# Antibody Fv designs against a Toprim domain-containing protein

Target, from Ferroacidibacillus organovorans: MRAVVIVEGKKDRERILPLLREDIDVLCTFGIPTHQRVMEIHARVQNDELFVFTDSDDVGKRIRGMLAEEFPEAIHLHTKREYDGVEHTPPEFLFQLFEKHEIAKT

Starting Fv, numbered sequentially along each chain: VH: QVQLQQPGAELVKPGASVKLSCKASGYTFTNYAMNWVKQRPGQGLEWIGNVNPDYGLANYNEKFKNKATLTVDTSSSTAYMQLSSLTSDDSAFYYCVRKLASRATYWGQGTLVTVSA VL: EIVMTQAAPSVPVTPGESVSISCRSSKSALTLFGFSNLNWFLQRPGQSPQLLIYRASNRASGVPDRFSGSGSETAFTLRTSRVEAEDVGVYYCMQSVQGLATFGSGTKLELK

The two are predicted to dock like this:
């Protein structure tokens, strides 16, 4: 089954994409998402699994809250604050997180 | 194939508690929210709440936050709802529902809870 | 505090007819980003509810294309273009905004 992972920016996507199965989409919000961007997310998440994986800082938490209101049943993935964002999260931590949800690269 | 297995019926006494189970199979349990819905016989549907199966975080309809407790056991892929301080108003069908409003929505068969002295 | 009103408690139909079922929300069903989070369910006699339409106009898996949904904000319509015997049951609208879900009172579709 296909899945979508939402991150904030391009460097977050570049960090996680190599660690995910090839059938997993990674979409960026590029800051606070626009109506158009959210429409694109809705189109991609038809019957797919949806994961929100934004940073643990104030901006990332705000984006996560807005996405949680739009997608109330999205599954939330978290990095640790000490890693300073998804972009800098250790690959082993990311792999274990993705493996738990059966979305890790095989 | 997705399956949500619920016991068919529970007979309980007023004032007691009951813990209803919903055993999931055929999908990755941690990737889908689990919802609970009440329906009294011959009446409409009421949403009770949901739970994130990964962390066990629950959201509740205000009406039910002092009545229902939603939990999960990820090792057995089972969602639970405990109903406390039972009264006749709690006599109803209770459904577990994987995702409430998406193409991935799937309803259990429901458990009929009967509260009688 | 959201009330979902289905003004017609029952709608009698003849097989092959087109029918519309209405639903009205006491508050806007628009999400933060302006999408209508209004859903339609069918509960056939003795069965669990089945999702037909989500986010106002999207058909769920396995739902025939004779079903369609429309509307926005507070007023919504479910249509079925050729009623079949298997379409008999109670239709519920449900809005889910800000993590809360509220079902309508139901509209029974019955053969005359």
């Amino acid at each position: 089954m296909r899945a979508v992972v939402i991150v904030e920016g391009k460097k977050d996507r570049e960090r996680i994409l190599p660690l995910l199965r090839e059938d997993i989409d990674v979409l960026c919000t590029f800051g606070i998402p626009t109506h158009q961007r959210v429409m694109e997310i809705h189109a991609r998440v038809q019957n797919d699994e949806l994961f929100v994986f934004t940073d643990s800082d104030d901006v990332g938490k705000r984006i996560r809250g807005m996405l949680a209101e739009e997608f109330p049943e999205a599954i939330h993935l978290h990095t640790k604050r000490e890693y300073d964002g998804v972009e800098h999260t250790p690959p082993e931590f990311l792999f274990q997180l993705f493996e738990k949800h059966e979305i890790a690269k095989t | 194939q997705v399956q949500l297995q619920q016991p068919g019926a529970e007979l309980v006494k007023p004032g007691a508690s009951v813990k209803l189970s919903c055993k999931a199979s055929g999908y990755t349990f941690t990737n889908y929210a689990m919802n609970w819905v009440k329906q009294r016989p011959g009446q409409g549907l009421e949403w009770i709440g949901n739970v994130n199966p990964d962390y066990g975080l629950a959201n509740y309809n205000e009406k039910f936050k002092n009545k229902a407790t939603l939990t999960v056991d990820t090792s057995s892929s089972t969602a639970y709802m405990q109903l406390s301080s039972l009264t006749s108003d709690d006599s109803a069908f209770y459904y577990c529902v994987r995702k409430l409003a998406s193409r991935a929505t799937y309803w259990g068969q429901g458990t009929l809870v009967t509260v009688s002295a | 505090e959201i009330v979902m009103t289905q003004a017609a408690p029952s709608v009698p139909v003849t097989p092959g007819e087109s029918v519309s079922i209405s639903c009205r929300s006491s508050k806007s069903a628009l999400t933060l980003f302006g999408f209508s989070n209004l859903n339609w369910f069918l509960q056939r006699p003795g069965q669990s509810p089945q999702l037909l339409i989500y986010r106002a106009s999207n058909r769920a898996s396995g739902v025939p294309d004779r079903f369609s949904g429309s509307g926005s904000e507070t007023a919504f319509t479910l249509r079925t273009s050729r009623v079949e015997a298997e379409d008999v049951g109670v239709y519920y609208c449900m809005q889910s905004v800000q993590g809360l879900a509220t079902f309508g009172s139901g509209t029974k579709l019955e053969l005359k």

All structures and binding outcomes here are predictions from modeled complexes, and none was measured.

## H:N35→V

On the heavy chain, H:N35 hydrogen-bonded to the target's E73 (binder residues carry H: or L:, target residues no prefix). If valine took its place, the prediction was that the Fv would bind far worse. The complex could not be modeled reliably. Valine cannot donate a side-chain hydrogen bond, so it probably left the E73 carboxylate short of a partner. The starting Fv remained the current lead.

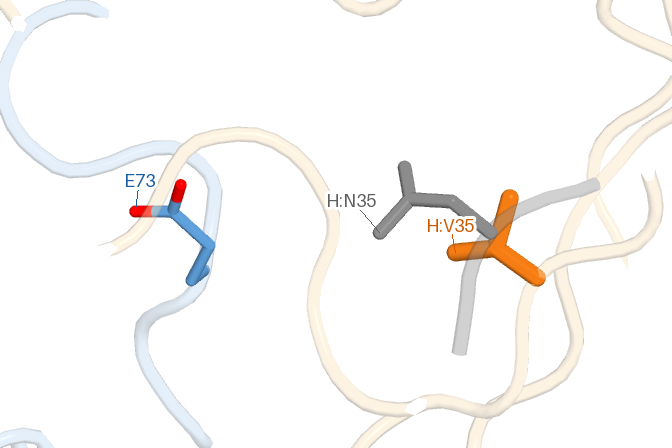
H:N35→V beside E73, with the old side chain gray, the new one orange and target residues blue. These views use one predicted model apiece and draw its polar contacts as dashes; the text counts only contacts that most of the models share.

## H:Y55→K + L:F35→Y

H:Y55, in CDR-H2, rested against H78, while L:F35, in CDR-L1, lay against the helical residues H35, V38, M39 and H42. Bearing both edits, the Fv was predicted to bind much less strongly. No dependable pose emerged. Both edits made an aromatic contact more polar, but this design could not separate their effects, and neither was kept.

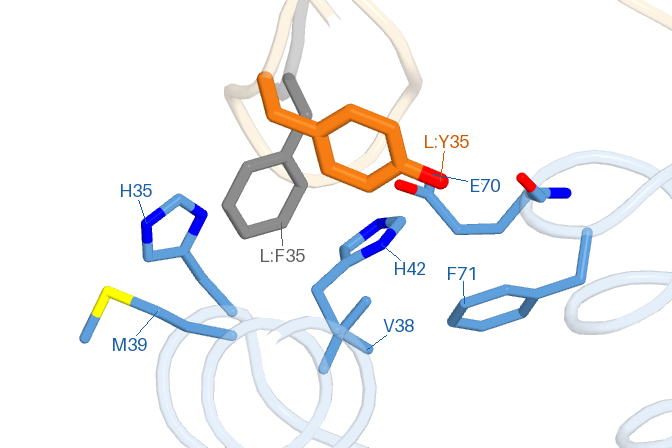
L:F35→Y overlaid on the earlier pose, near H35, V38, M39 and H42.

## H:A33→N + H:D54→W

H:A33 touched E73, and H:D54 formed a salt bridge with K100 and a hydrogen bond with H101. Engineered into the current lead, the pair greatly loosened predicted binding and was dropped. The binder's placement became uncertain. Tryptophan removed the charge that complemented K100, a plausible cost, although the asparagine may also have contributed.

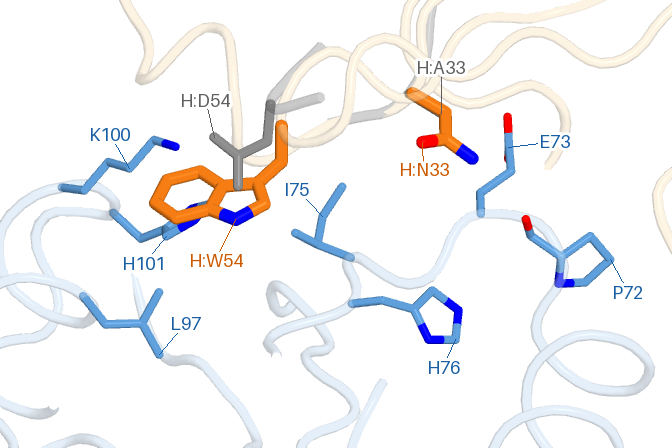
H:A33→N + H:D54→W overlaid on the earlier pose, with E73, K100 and H101.

## L:G34→S + L:Y54→M

L:G34 only grazed H35, as the framework residue L:Y54 did Q46. Were the Fv to take on both edits, the computed result would be a loss of binding, so the current lead stood. Serine still brushed H35, and methionine just reached N47. Farther away, H:N31 lost its hold on E49 and F51, while H:K99 gained a salt bridge to E49. These mixed changes did not clearly explain the loss.

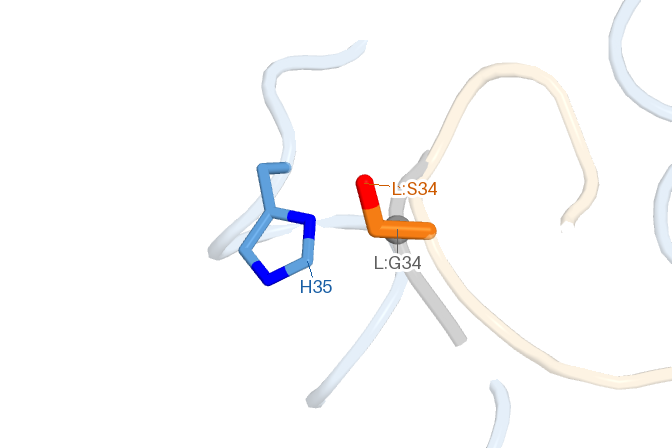
L:G34→S beside H35.

## H:A104→L + L:F35→Y

H:A104, in CDR-H3, made slight contact with N47, and L:F35 covered the helical patch around V38 and M39. Introduced into the current lead, these edits produced a large loss in predicted binding and were discarded. Again there was no trustworthy pose. Suspicion fell on the tyrosine, now shared by two such designs, but leucine's extra bulk could not be excluded.

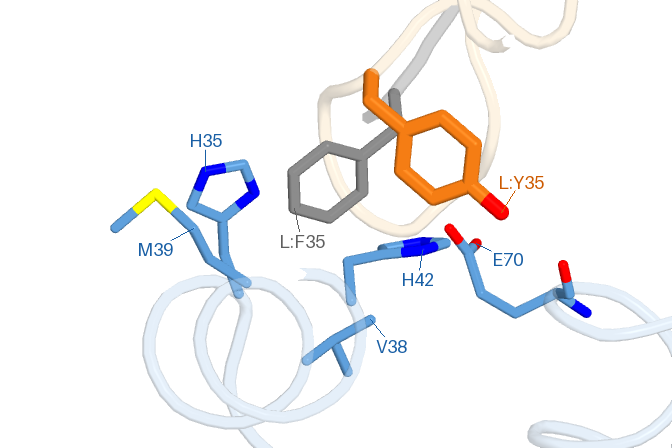
L:F35→Y overlaid on the earlier pose, facing H35, V38, M39, H42 and E70.

## H:L100→K + L:T31→I

H:L100 bonded to E73 through its backbone, and L:T31 hydrogen-bonded to E70. If both were replaced, the model indicated, the Fv would bind far worse. It gave no convincing arrangement, and the current lead was retained. Isoleucine lacks threonine's hydroxyl for E70, and lysine may have disturbed the loop around E73; either could have been responsible.

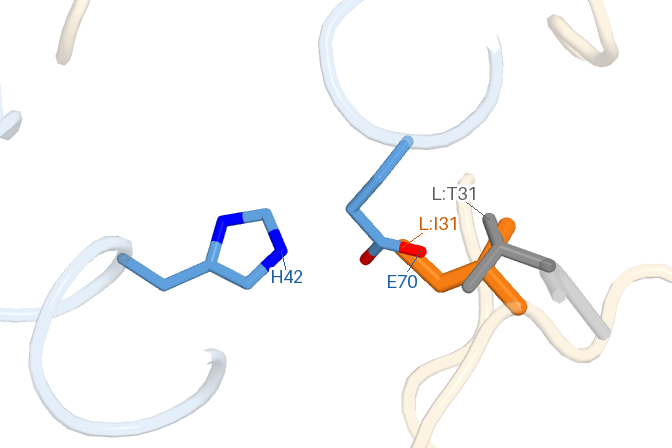
L:T31→I overlaid on the earlier pose, near H42 and E70.

## L:F35→Y

This design changed only the ring lying against H35, V38, M39 and H42. Bearing the tyrosine, the Fv was expected to bind much less strongly, and the edit was set aside. The pose was again unresolved. The added hydroxyl probably fitted poorly into a snug, partly nonpolar site. This edit alone could account for both earlier losses that included it, leaving H:Y55→K and H:A104→L unjudged.

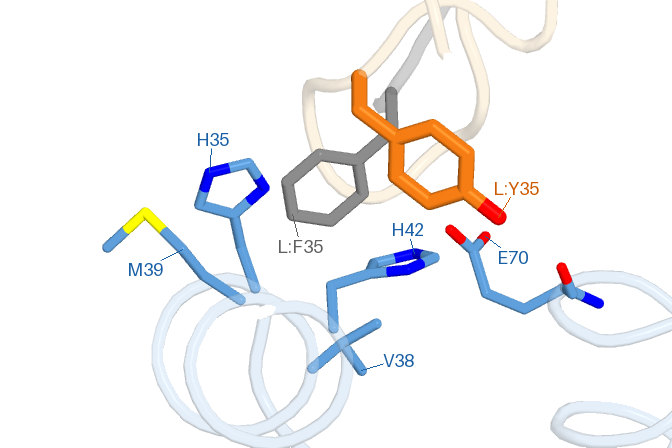
L:F35→Y alone, overlaid on the earlier pose among H35, V38, M39 and H42.

## H:T28→V

H:T28, in CDR-H1, touched E102 and hydrogen-bonded to it. Engineered into the current lead, valine tightened predicted binding and was carried forward. It kept the contact without the hydrogen bond, and the pose shifted. H:N31 traded E49 and F51 for a bond to the K100 backbone, H:Y32 reached I75, and H:K99 paired with E49. The threonine's bond was apparently dispensable, and the gain may have come from the repositioning.

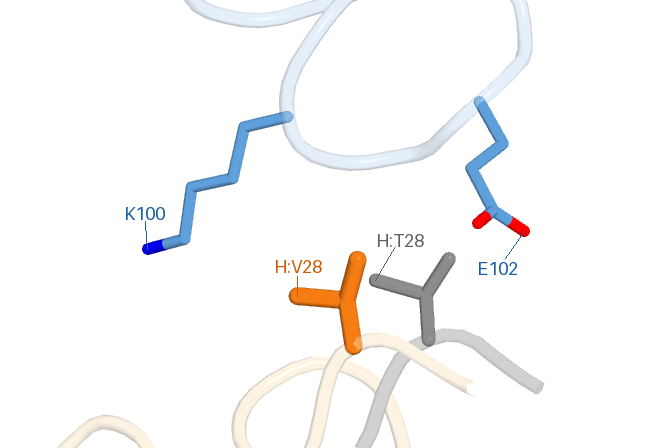
H:T28→V near K100 and E102, with the old binder overlaid on the new pose.

## H:Y32→R + H:A101→Y

H:Y32 now lay against I75, and the H:A101 backbone bonded to E73. Were the Fv to take on this pair, the result would be a large loss of predicted binding, so neither edit was adopted. Arginine gained a salt bridge to E49 and a bond to the N47 backbone, while tyrosine kept the E73 bond and contacted P72. However, H:S102 lost its bond to E49 and H:R103 its backbone bond to N47, suggesting that the new contacts came at the expense of CDR-H3's fit.

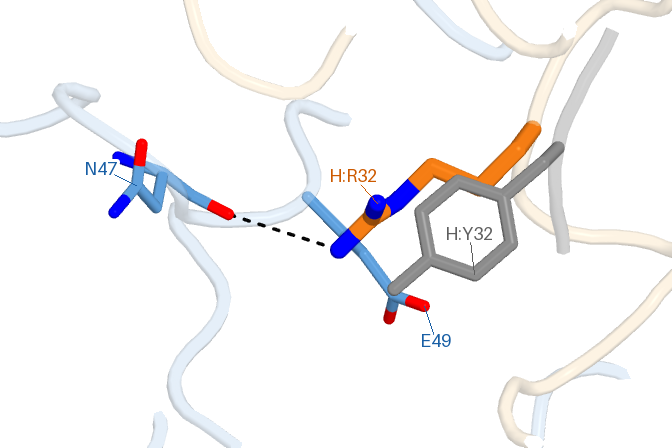
H:Y32→R beside N47 and E49, with the old binder overlaid on the new pose.

## H:A101→Y + L:L32→R

H:A101 supplied its backbone bond to E73, and L:L32 only skimmed E69. Introduced into the current lead, the edits produced a loss in predicted binding and were not kept. Tyrosine again met P72 and E73, and arginine contacted M66 and formed a salt bridge with E69. Meanwhile, H:K99 lost its bond to the E73 backbone and H:S102 its bond to E49. Both designs with this tyrosine lost that serine bond, hinting at crowding, though it was never tested alone.

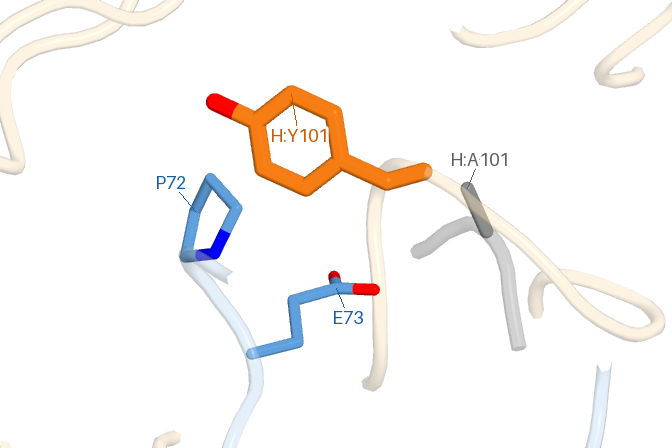
H:A101→Y beside P72 and E73.

## H:A104→I

In the current lead, H:A104 sat against E49. If it became isoleucine, the Fv was predicted to bind far worse, so alanine stayed. The larger side chain contacted N47 instead, and bonds from H:N31 to K100, H:K99 to E73 and H:S102 to E49 disappeared. In this setting, the branched residue seemed to unsettle its neighbors' polar contacts.

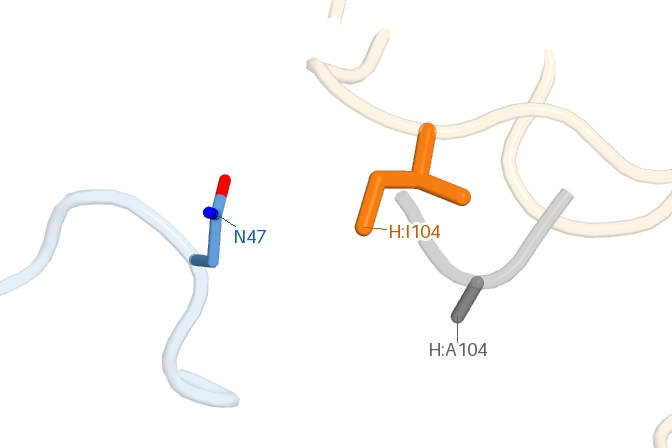
H:A104→I beside N47, with the old binder overlaid on the new pose.

## H:A33→Y + H:A104→I

H:A33 no longer touched the target consistently, and H:A104 still lay against E49. Bearing both edits, the Fv was predicted to bind more strongly and became the current lead. Tyrosine spanned E73 and I75, and isoleucine again met N47. The pose shifted, returning H:N31 to E49 and F51 while H:K99 lost its E49 salt bridge. Only the tyrosine distinguished this design from the previous one, so its ring probably supported a pose that accommodated isoleucine. Whether it would help alone remained unknown.

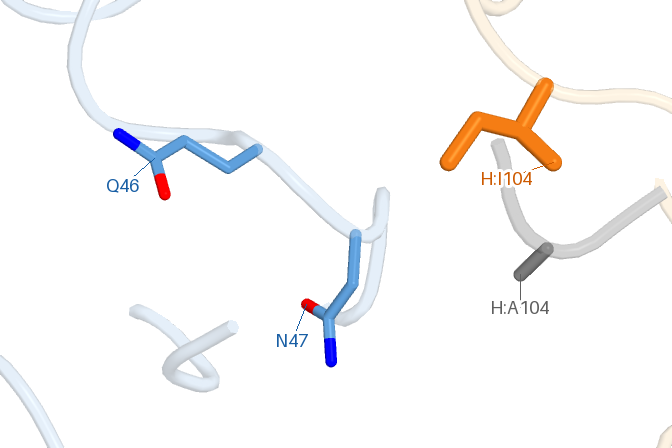
H:A104→I near Q46 and N47, with the old binder overlaid on the new pose.

## H:N31→K + H:Y32→N

H:N31 hydrogen-bonded to E49 and H101 and touched F51, while H:Y32 leaned on E49. Engineered into the current lead, these edits sharply loosened predicted binding and were dropped. Lysine contacted M1, F51 and H101 but made none of the old hydrogen bonds and approached the like-charged R21. Asparagine scarcely reached E49, and H:K99 lost a salt bridge to D48. Lost bonds, repulsion and the missing ring were all plausible causes.

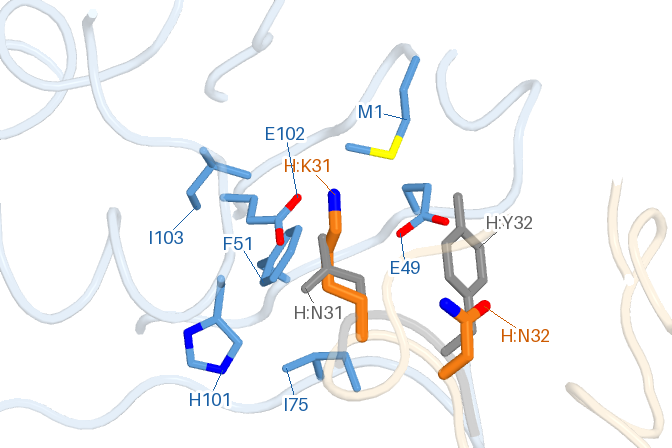
H:N31→K + H:Y32→N near M1, E49, F51 and H101.

## H:T30→I + H:K99→G

H:T30 lightly touched I75, K100 and H101. H:K99 contacted E73 and held D48 through a salt bridge and a hydrogen bond. Were the Fv to take on both edits, the result would be an improvement in predicted binding, and this design became the current lead. Isoleucine settled against K100 and H101. The glycine backbone bonded to E73, H:S102 switched its bond from D48 to E73, and the H:R103 backbone engaged D48. Better packing, a loop freer to wrap E73, or both may have outweighed the lost salt bridge.

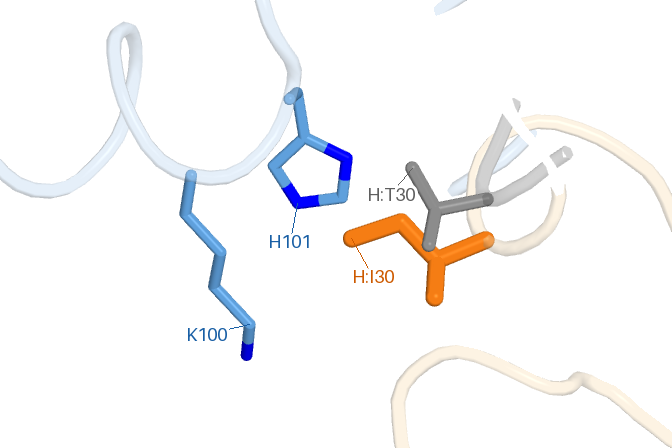
H:T30→I beside K100 and H101.

## H:G99→L + H:R103→F

H:G99 bonded to E73, while H:R103 touched Q46 and bonded to the V45 backbone and, through its own backbone, to D48. Introduced into the current lead, the pair produced a large loss in predicted binding and was not kept. Leucine found no stable contact, phenylalanine only brushed Q46, and H:A101 lost P72 and E73. One or both hydrophobic replacements probably disrupted the loop's polar network.

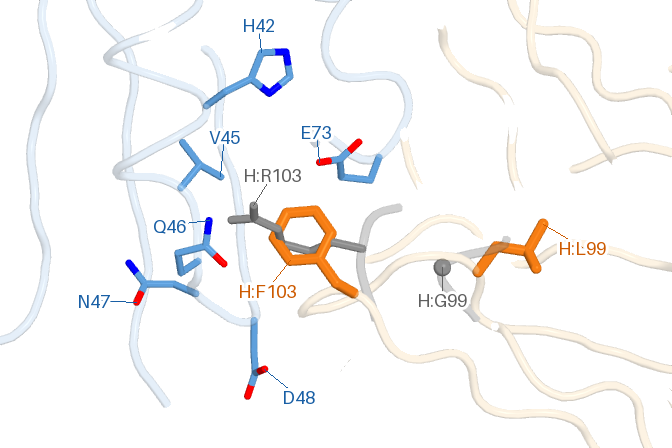
H:G99→L + H:R103→F near V45, Q46, D48 and E73.

## The final design and what the target wants

The best design carried H:T28→V + H:T30→I + H:A33→Y + H:K99→G + H:A104→I. It was predicted to bind far better than the starting Fv, with a confidently modeled interface.

Final Fv: VH: QVQLQQPGAELVKPGASVKLSCKASGYVFINYYMNWVKQRPGQGLEWIGNVNPDYGLANYNEKFKNKATLTVDTSSSTAYMQLSSLTSDDSAFYYCVRGLASRITYWGQGTLVTVSA VL: EIVMTQAAPSVPVTPGESVSISCRSSKSALTLFGFSNLNWFLQRPGQSPQLLIYRASNRASGVPDRFSGSGSETAFTLRTSRVEAEDVGVYYCMQSVQGLATFGSGTKLELK

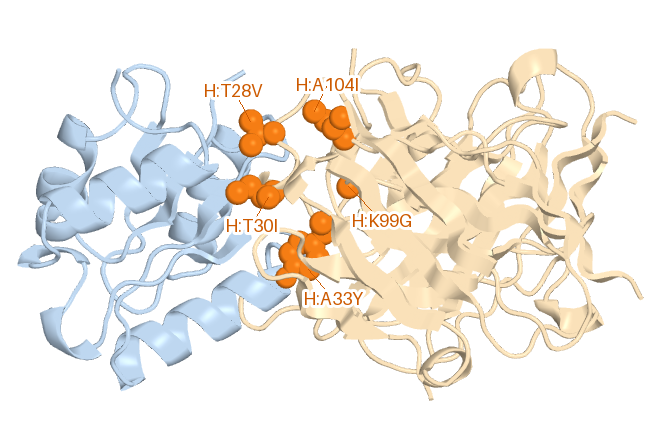
The final complex, with the target pale blue, the binder pale orange and the changed side chains as orange spheres.

The predictions favored surrounding E73 with hydrogen-bond donors: the side chains of H:N35 and H:S102 and the backbone of H:G99 through H:A101. Nearby, they favored the H:Y33 ring across E73 and I75, with H:I104 at N47 succeeding only alongside it. Along K100 to E102, the preferred combination was nonpolar H:V28 and H:I30 beside polar H:N31 and acidic H:D54. H:Y32 and H:R103 covered the V45 to E49 loop, and the helical face was best served by the original light chain, notably L:F33, L:F35 and the L:T31 hydroxyl at E70.

The clearest things to avoid were tyrosine at L:35 and valine at H:35. Bulky residues at H:99 and H:101 also fared poorly, though only in paired edits. New salt bridges did not ensure a predicted gain on these acidic patches, and preserving CDR-H3's hydrogen bonds to E73 appeared to matter more.